# Tuning a minibinder against a bacterial PsiF repeat-containing protein

The target is a bacterial PsiF repeat-containing protein, and the sequence used may be just one domain of it. Its binding site is largely helical, with charged side chains set among small nonpolar patches. All structures and binding outcomes described here were computed, and none was measured.

Target sequence: MKTLKPALGTLLLGLSLTAFTALAQTSSGSPPAAGTAATQGASQSPQAGAMSDDQVQRRYDAEKKRCDNLKGDEKDICEKQAEANRDSAKAESKRSAKTAEANHDANKEKKDAQYEVEKKKCEALSGDAQDRCMAELKTRFNK

Starting 65-residue minibinder: LLEQLIRVRETKAILEEIIKYYMERGGKENKIRIIQIINIIFELDYIEVLLEDAVKKEEHDFFHN

This is the structural model for those sequences.
Amino acid sequence: MKTLKPALGTLLLGLSLTAFTALAQTSSGSPPAAGTAATQGASQSPQAGAMSDDQVQRRYDAEKKRCDNLKGDEKDICEKQAEANRDSAKAESKRSAKTAEANHDANKEKKDAQYEVEKKKCEALSGDAQDRCMAELKTRFNK
Amino acid sequence: LLEQLIRVRETKAILEEIIKYYMERGGKENKIRIIQIINIIFELDYIEVLLEDAVKKEEHDFFHN
Repeated sequence: MKTLKPALGTLLLGLSLTAFTALAQTSSGSPPAAGTAATQGASQSPQAGAMSDDQVQRRYDAEKKRCDNLKGDEKDICEKQAEANRDSAKAESKRSAKTAEANHDANKEKKDAQYEVEKKKCEALSGDAQDRCMAELKTRFNK
Repeated sequence: LLEQLIRVRETKAILEEIIKYYMERGGKENKIRIIQIINIIFELDYIEVLLEDAVKKEEHDFFHN
């Protein structure tokens, strides 16, 4: 019994490797990829939205070094693409940070509103029932 | 994770040899193919950076066991 649960967890991690294999096969036009191709332009890099500054710099350094092996127009295009990748990754990190801040503020507003509703319910009680309700409410909301 | 990192590095090496082949041949169409392959290598560079950090974290967690 206890050996089956670790095996299930391992199988779930193995699905990521299958996804790489499926990408290698998509040169033949897999149907699910056709649907996601329409979204590539809008949300192509969900995993890229959280690159650290160190990761962005390491990627840029590798890409720029590769451009040095090229000449003429190919080198110029390569360098512009590497710069675009760096600038895009920095913009995505900035956007991700702003989104996280907005979500945090919205969650706080929601939690404050919920507290006020529950406080009104407690105030509809009287005596010891009101006092117990308020004490539990303040503990639940860290007040 | 190390196996995936090794495969990414091997794939980049193969693509770099293909670029050399097209550079020797020249011509407008081969220049376009070179640019397309460079874009693929750039995505592998992105994946490699992520895999390197993931491998470091996995080694750290394993060492503490």

The binder's second helix made most of the starting contacts, running from target Glu74 and Ile77, past Arg66 and Glu63, to Arg59, Arg58 and Gln55. Its first helix reached target Arg66 and Leu70. Each candidate was made from, and compared with, the best design so far, called the parent. Residues belong to the binder unless marked as the target's.

## Tyr46→Thr

Tyr46, in the second helix, lay against target Met51 and Arg59 and hydrogen-bonded to the backbone of target Ala48. With threonine there, predicted affinity rose, and the candidate became the parent.

Thr46 gave up those contacts for a hydrogen bond to target Arg59. The binder shifted, bringing Asp45 against that arginine and Asp53 against target Gln55, while losing some packing elsewhere. The smaller side chain may have let this helix settle more favorably.

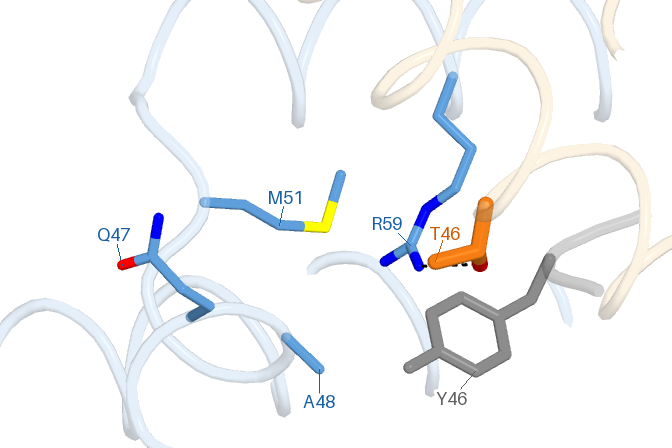
Tyr46→Thr beside target Ala48, Met51 and Arg59, with the old side chain gray, the new one orange and target residues blue. Here and below, any dashes link polar atoms that lie close in one sampled model; the text counts only contacts that most of the models share.

## Gln36→Tyr + Phe42→Glu + Asp53→Pro

Gln36 had no lasting target contact, Phe42 nestled against target Glu63, Cys78 and Gln81, and Asp53 engaged target Gln55 and Arg58. Predicted affinity fell sharply.

The model could not place the binder reliably. An acid beside target Glu63 and a helix-breaking proline were both plausible causes.

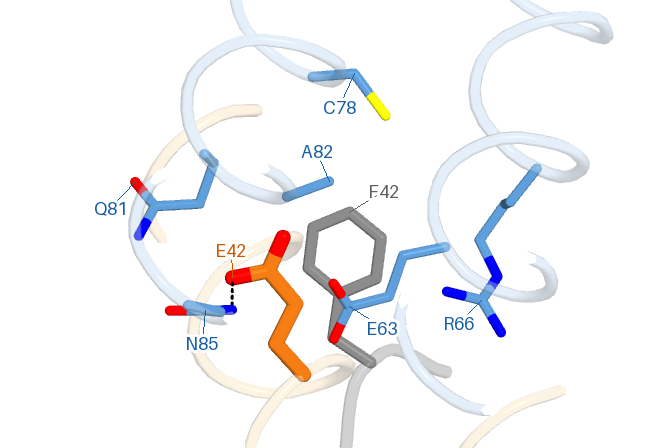
Phe42→Glu with target Glu63, Cys78 and Gln81.

## Lys12→Arg + Phe42→Leu + Glu52→Gln

Lys12, in the first helix, sat near the like-charged target Arg66. Phe42 occupied its patch by target Cys78, and Glu52 formed a salt bridge with target Arg58. This candidate was predicted to bind far worse.

No dependable binding position emerged. These conservative-looking substitutions removed both an aromatic ring and a negative charge, either of which could have mattered.

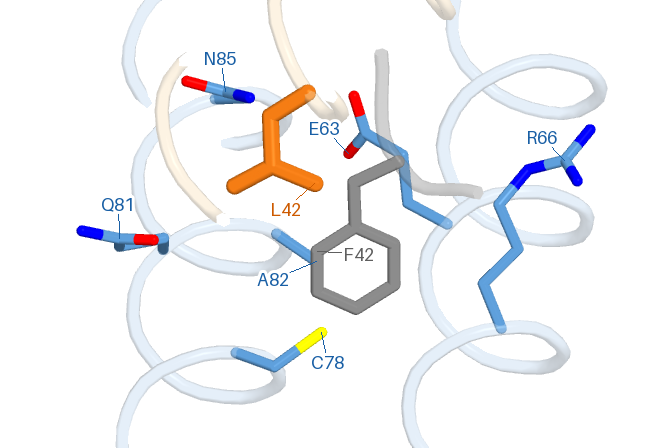
Phe42→Leu among target Glu63, Cys78, Gln81 and Ala82.

## Ile40→Tyr + Ile41→Val + Glu52→Arg

Ile40 made no regular target contact, Ile41 rested on target Arg66, and Glu52 paired with target Arg58. The result was a large predicted loss.

In a shifted complex, Val41 still met target Arg66, and Tyr40 grazed target Leu12 and Leu13. Arg52 now faced target Arg58, so attraction turning into repulsion probably contributed.

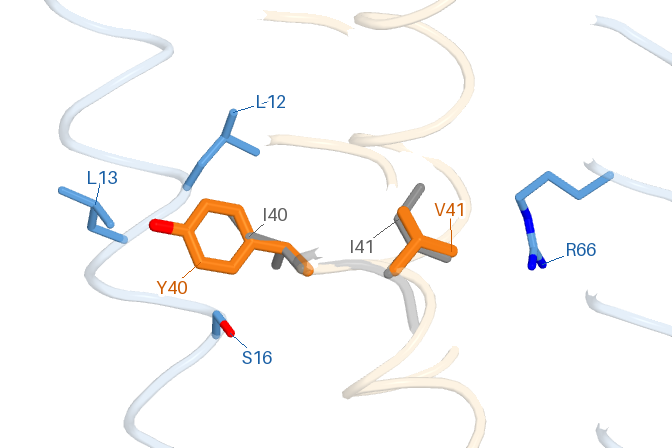
Ile40→Tyr + Ile41→Val near target Leu12, Leu13 and Arg66, with the old binder laid onto the new pose.

## Ile41→Leu + Glu59→Ile

Ile41 leaned on target Arg66, whereas Glu59 had no steady partner on the target. The modelled interface improved, and both substitutions were carried forward.

Leu41 kept the arginine contact, and Ile59 stayed off the interface. A shift returned Phe42 to target Ala82, though it also put Asp53 near the like-charged target Asp54. Leucine's preference for helices may have helped, but neither substitution was tested alone.

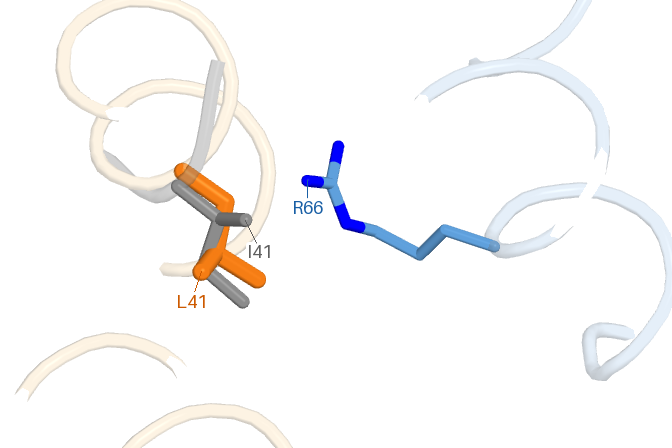
Ile41→Leu beside target Arg66, with the old binder superimposed on the new pose.

## Ile38→Gln + Asp45→Glu + Thr46→Glu

Ile38 touched target Leu70, and Thr46 hydrogen-bonded to target Arg59. Asp45 lay against target Arg59 and the like-charged Glu63, salt-bridging to target Arg66. Predicted affinity fell.

Gln38 gained a hydrogen bond to target Arg66, Glu45 kept its salt bridge, and Glu46 formed one with target Arg59. However, Glu16 lost its bridge to target Arg66, and Ile34 left target Glu74. The new polar pairings apparently did not repay what was displaced.

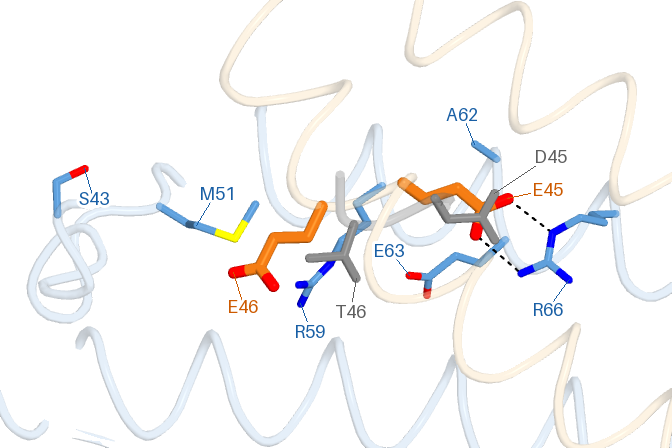
Asp45→Glu + Thr46→Glu with target Met51, Arg59, Glu63 and Arg66.

## Arg7→Thr + Glu43→Gln + Asp45→Ala

Of these residues, only Asp45 consistently met the target, at Arg59, Glu63 and Arg66. The modelled interface deteriorated badly.

The binder's placement became uncertain. Alanine may have been too small to compensate through packing for the lost salt bridge, although the other substitutions could share responsibility.

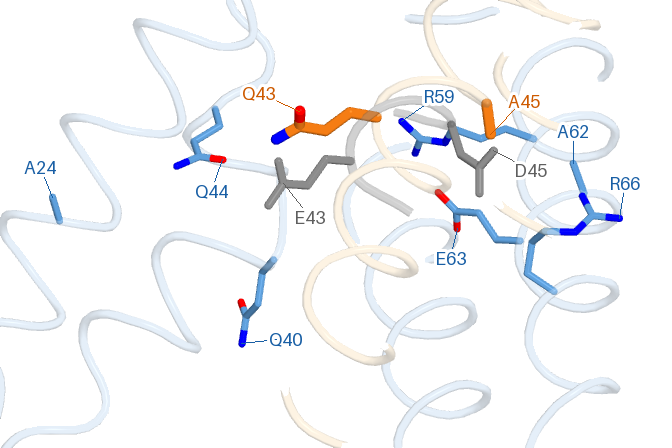
Asp45→Ala + Glu43→Gln near target Arg59, Ala62, Glu63 and Arg66.

## Ile18→Pro + Ile34→Arg

Ile18, in the first helix, had no persistent target contact, while Ile34 rested against target Glu74. The pair was expected to reduce affinity greatly.

Arg34 formed a salt bridge with that glutamate, but Ile35 slipped off target Glu74 and Ile77, and Phe42 left target Ala82. Pro18 stayed off the interface and may have distorted its helix.

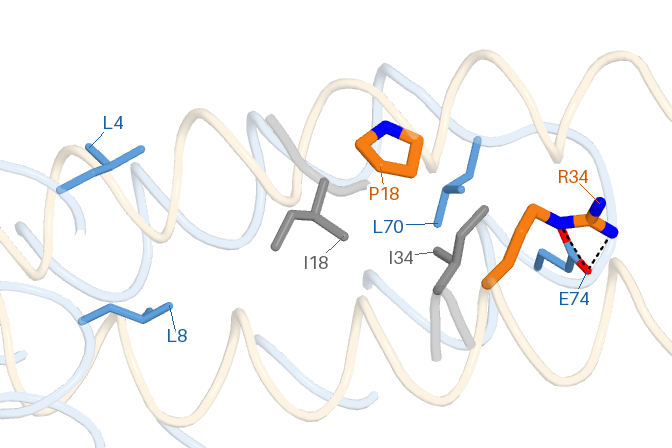
Ile34→Arg + Ile18→Pro with target Leu4, Leu70 and Glu74.

## Glu10→Arg + Leu41→Ile + Thr46→Glu

Glu10 lacked a regular target partner, Leu41 contacted target Arg66, and Thr46 bonded to target Arg59. Predicted affinity dropped steeply.

Arg10 found no partner, Ile41 retained the contact, and Glu46 again salt-bridged to target Arg59. Ile34 and Asp45 lost packing, but these modest changes do not explain so large a predicted loss.

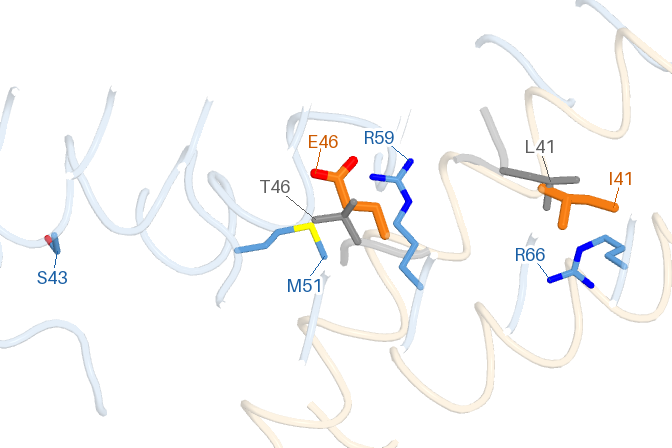
Thr46→Glu + Leu41→Ile beside target Met51, Arg59 and Arg66.

## Thr46→Ser

Thr46 offered its hydroxyl to target Arg59. The serine version was predicted to bind worse.

The hydrogen bond survived, but the binder shifted and Phe42 lost target Ala82. Threonine's extra methyl group may have helped seat this parent's helix, since a hydroxyl alone did not match it.

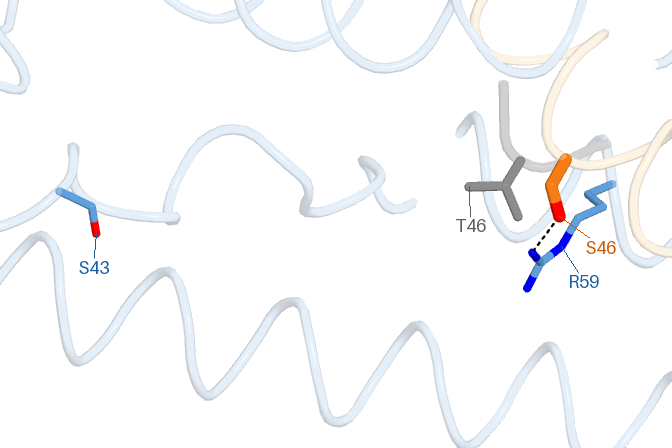
Thr46→Ser with target Ser43 and Arg59.

## Lys31→Asn + Phe42→Gln + Glu43→Thr

Lys31 lay along target Glu74, Phe42 covered target Glu63, Cys78, Gln81 and Ala82, and Glu43 had no stable contact. A large predicted loss followed.

No trustworthy complex was obtained. Glutamine probably could not replace the ring's broad nonpolar face, though shortening Lys31 might also have hurt.

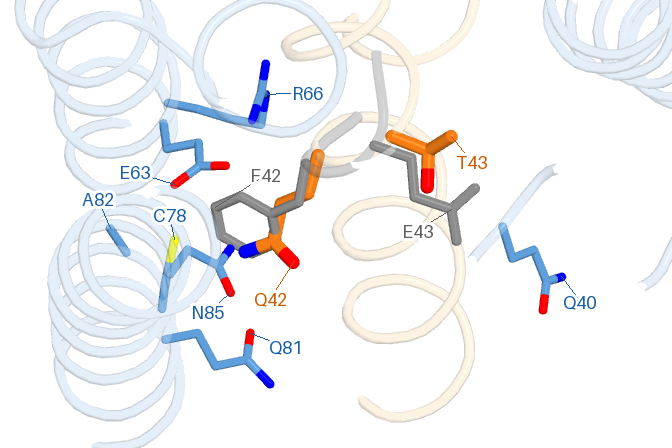
Phe42→Gln + Glu43→Thr near target Glu63, Cys78, Gln81 and Ala82.

## Lys12→Asn

Lys12 held its positive charge close to target Arg66. Exchanging it for asparagine made predicted affinity fall dramatically.

The binder no longer had a well-defined position, despite losing an apparent repulsion. The contacts do not explain this, although asparagine's short reach and poor fit in helices are possible reasons.

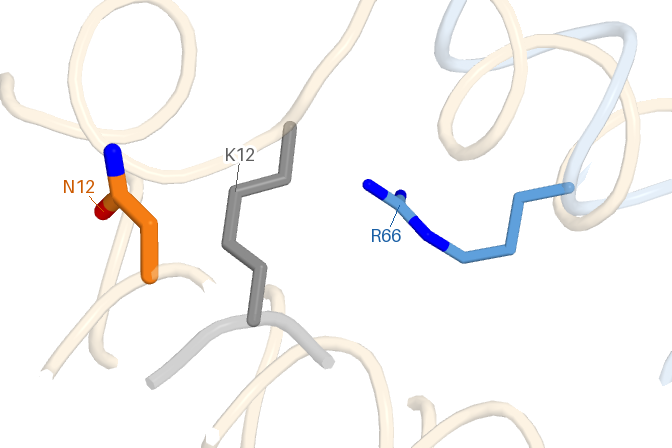
Lys12→Asn near target Arg66, with the candidate laid onto the parent's pose.

## Leu15→Gln + Phe42→Tyr + Glu52→Asp

Leu15 made no sustained target contact, Phe42 sat by target Cys78 and Ala82, and Glu52 bridged to target Arg58. The candidate was predicted to bind much worse.

Its binding arrangement was left unresolved. Burying tyrosine's hydroxyl, shortening the acid or weakening the binder's own nonpolar packing could each have been costly.

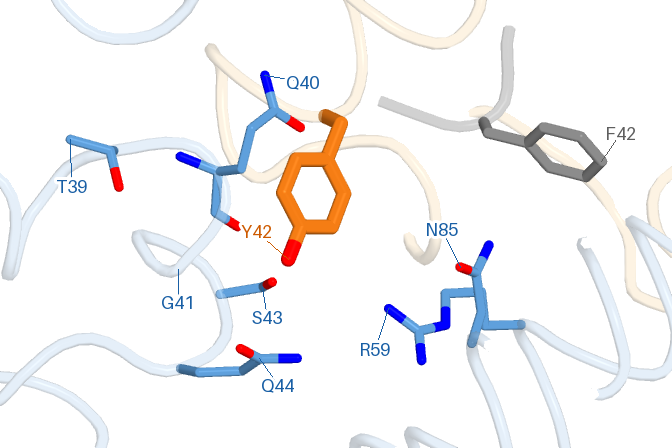
Phe42→Tyr with target Gln40, Arg59 and Asn85, the candidate overlaid on the parent's pose.

## Lys12→Gln + Asp45→Ile + Thr46→Tyr

Lys12 was near target Arg66, Asp45 bridged to that arginine while pressing on target Arg59 and Glu63, and Thr46 bonded to target Arg59. Together the substitutions gave a predicted gain, and this candidate became the parent.

Gln12, longer than asparagine, hydrogen-bonded to target Arg66. Ile45 spread across target Arg59, Ala62, Glu63 and Arg66, whose side chains offer nonpolar carbon despite the charged tips on most of them. Tyr46 returned to target Met51 and Arg59, and Ile38 reached target Cys78.

Broader packing and relief of like-charge pairings probably outweighed the lost salt bridge, though no substitution can be credited alone. Tyrosine's return suggests that the preference at position 46 depended on its neighbors.

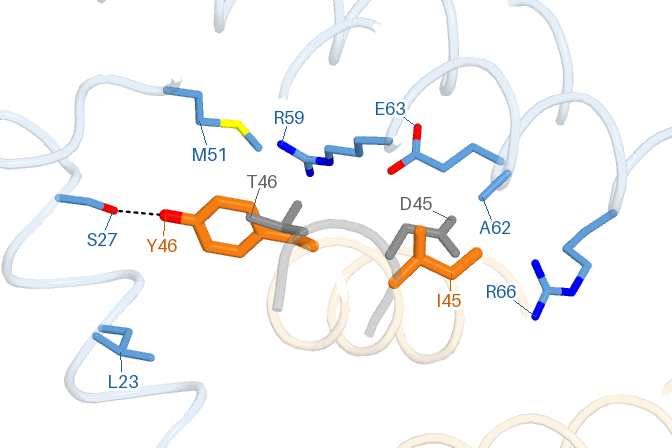
Asp45→Ile + Thr46→Tyr among target Met51, Arg59, Ala62, Glu63 and Arg66.

## Asn39→Tyr + Phe42→Gln + Tyr46→Asp

Asn39 brushed target Gln81, Phe42 occupied the patch around target Cys78, and Tyr46 covered target Met51 and Arg59. The modelled interface deteriorated severely.

The model settled on no convincing placement. Exchanging both interface rings for polar groups likely removed too much packing surface.

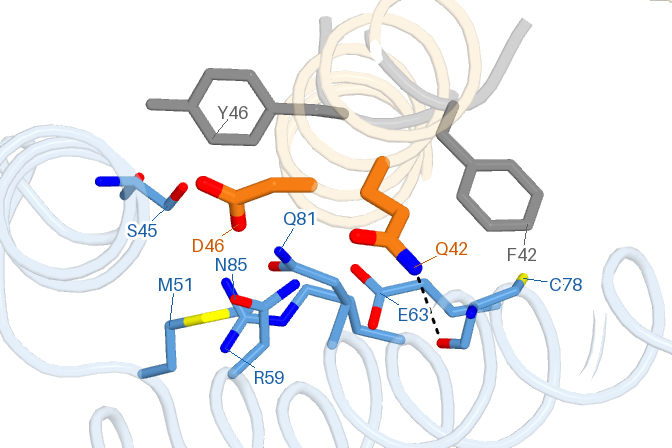
Phe42→Gln + Tyr46→Asp with target Met51, Arg59, Cys78 and Gln81.

## Tyr21→Leu + Phe42→Tyr + Ile45→Lys

Tyr21 only skimmed target Met1, whereas Phe42 and Ile45 met the target on either side of its Glu63. This combination was expected to reduce affinity substantially.

No reliable complex formed in the model. Lys45 would have brought positive charge between target Arg59 and Arg66, and Tyr42's hydroxyl was again a possible liability.

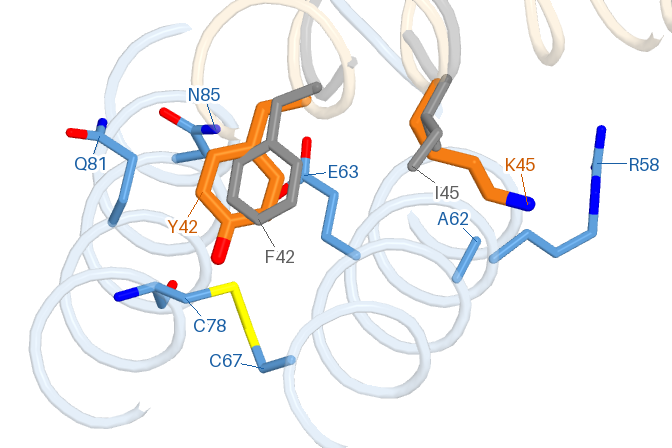
Phe42→Tyr + Ile45→Lys near target Ala62, Glu63 and Cys78, with the candidate placed on the parent's pose.

## Ile35→Leu + Ile45→Asn

Ile35 contacted target Glu74 and Ile77, and Ile45 spanned the surface around target Ala62. Predicted affinity fell a long way.

The binder's position was again uncertain. Asn45 offered neither isoleucine's nonpolar surface nor aspartate's charge, a plausible cause, although Leu35 may also have fitted poorly.

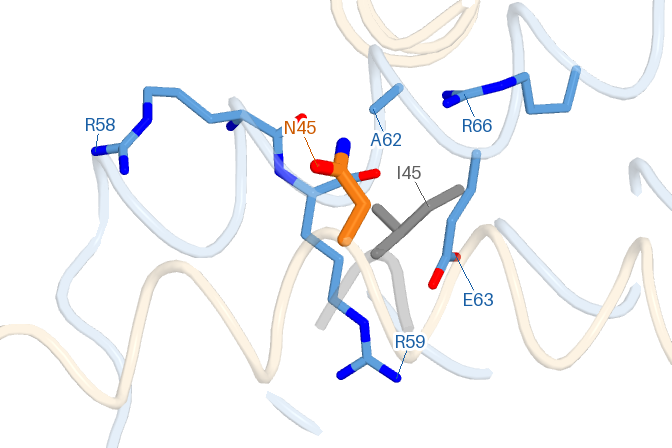
Ile45→Asn by target Arg59, Ala62, Glu63 and Arg66, with the candidate laid onto the parent's pose.

## Val8→Ala + Glu10→Phe + Leu44→Gly

None of these residues held a steady contact with the target. The outcome was a heavy predicted loss.

The binder could not be positioned with confidence, and direct contacts give no explanation. Glycine may have destabilized the second helix, while the smaller side chains could have loosened the fold.

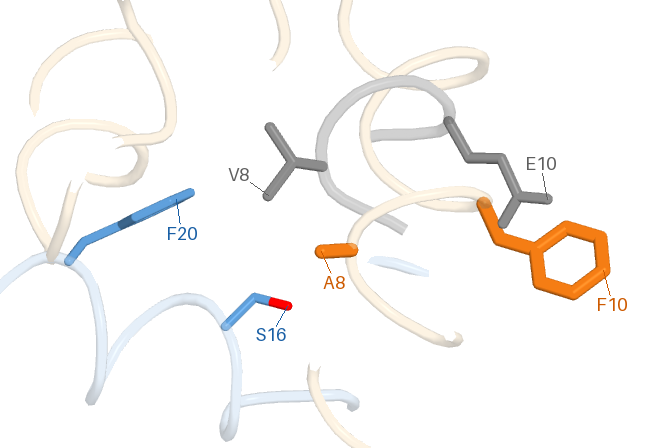
Val8→Ala + Glu10→Phe with target Ser16 and Phe20, the candidate superimposed on the parent's pose.

## The best design and what this target wants

The best design carried Lys12→Gln + Ile41→Leu + Asp45→Ile + Glu59→Ile, with position 46 back at its original tyrosine. It was predicted to bind far better than the start, with a confidently modelled interface.

Final sequence: LLEQLIRVRETQAILEEIIKYYMERGGKENKIRIIQIINILFELIYIEVLLEDAVKKEIHDFFHN

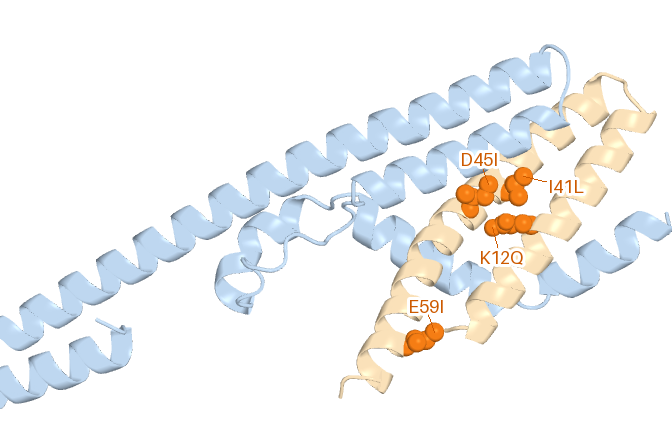
The final complex, with the target pale blue, the binder pale orange and side chains that differ from the start as orange spheres.

The predictions favor a largely nonpolar face on the binder's second helix. Phe42 sits at its center, against target Glu63, Cys78, Gln81 and Ala82. Every candidate replacing it had a large predicted loss, though always alongside other substitutions. Ile35 and Ile38 cover target Ile77, Leu70 and Cys78, while Leu41, Ile45 and Val49 lie along the target's arginines. Position 46 suited threonine in the Asp45 background and tyrosine alongside Ile45 and Gln12.

Around that face, the models favor polar partners: neutral Gln12 and acidic Glu16 for target Arg66, and acidic Glu52 and Asp53 for target Arg58. They argue against asparagine at 12 and, less directly, against positive charges facing the target's arginines, proline or glycine within the helices, and new salt bridges that come at the expense of existing packing.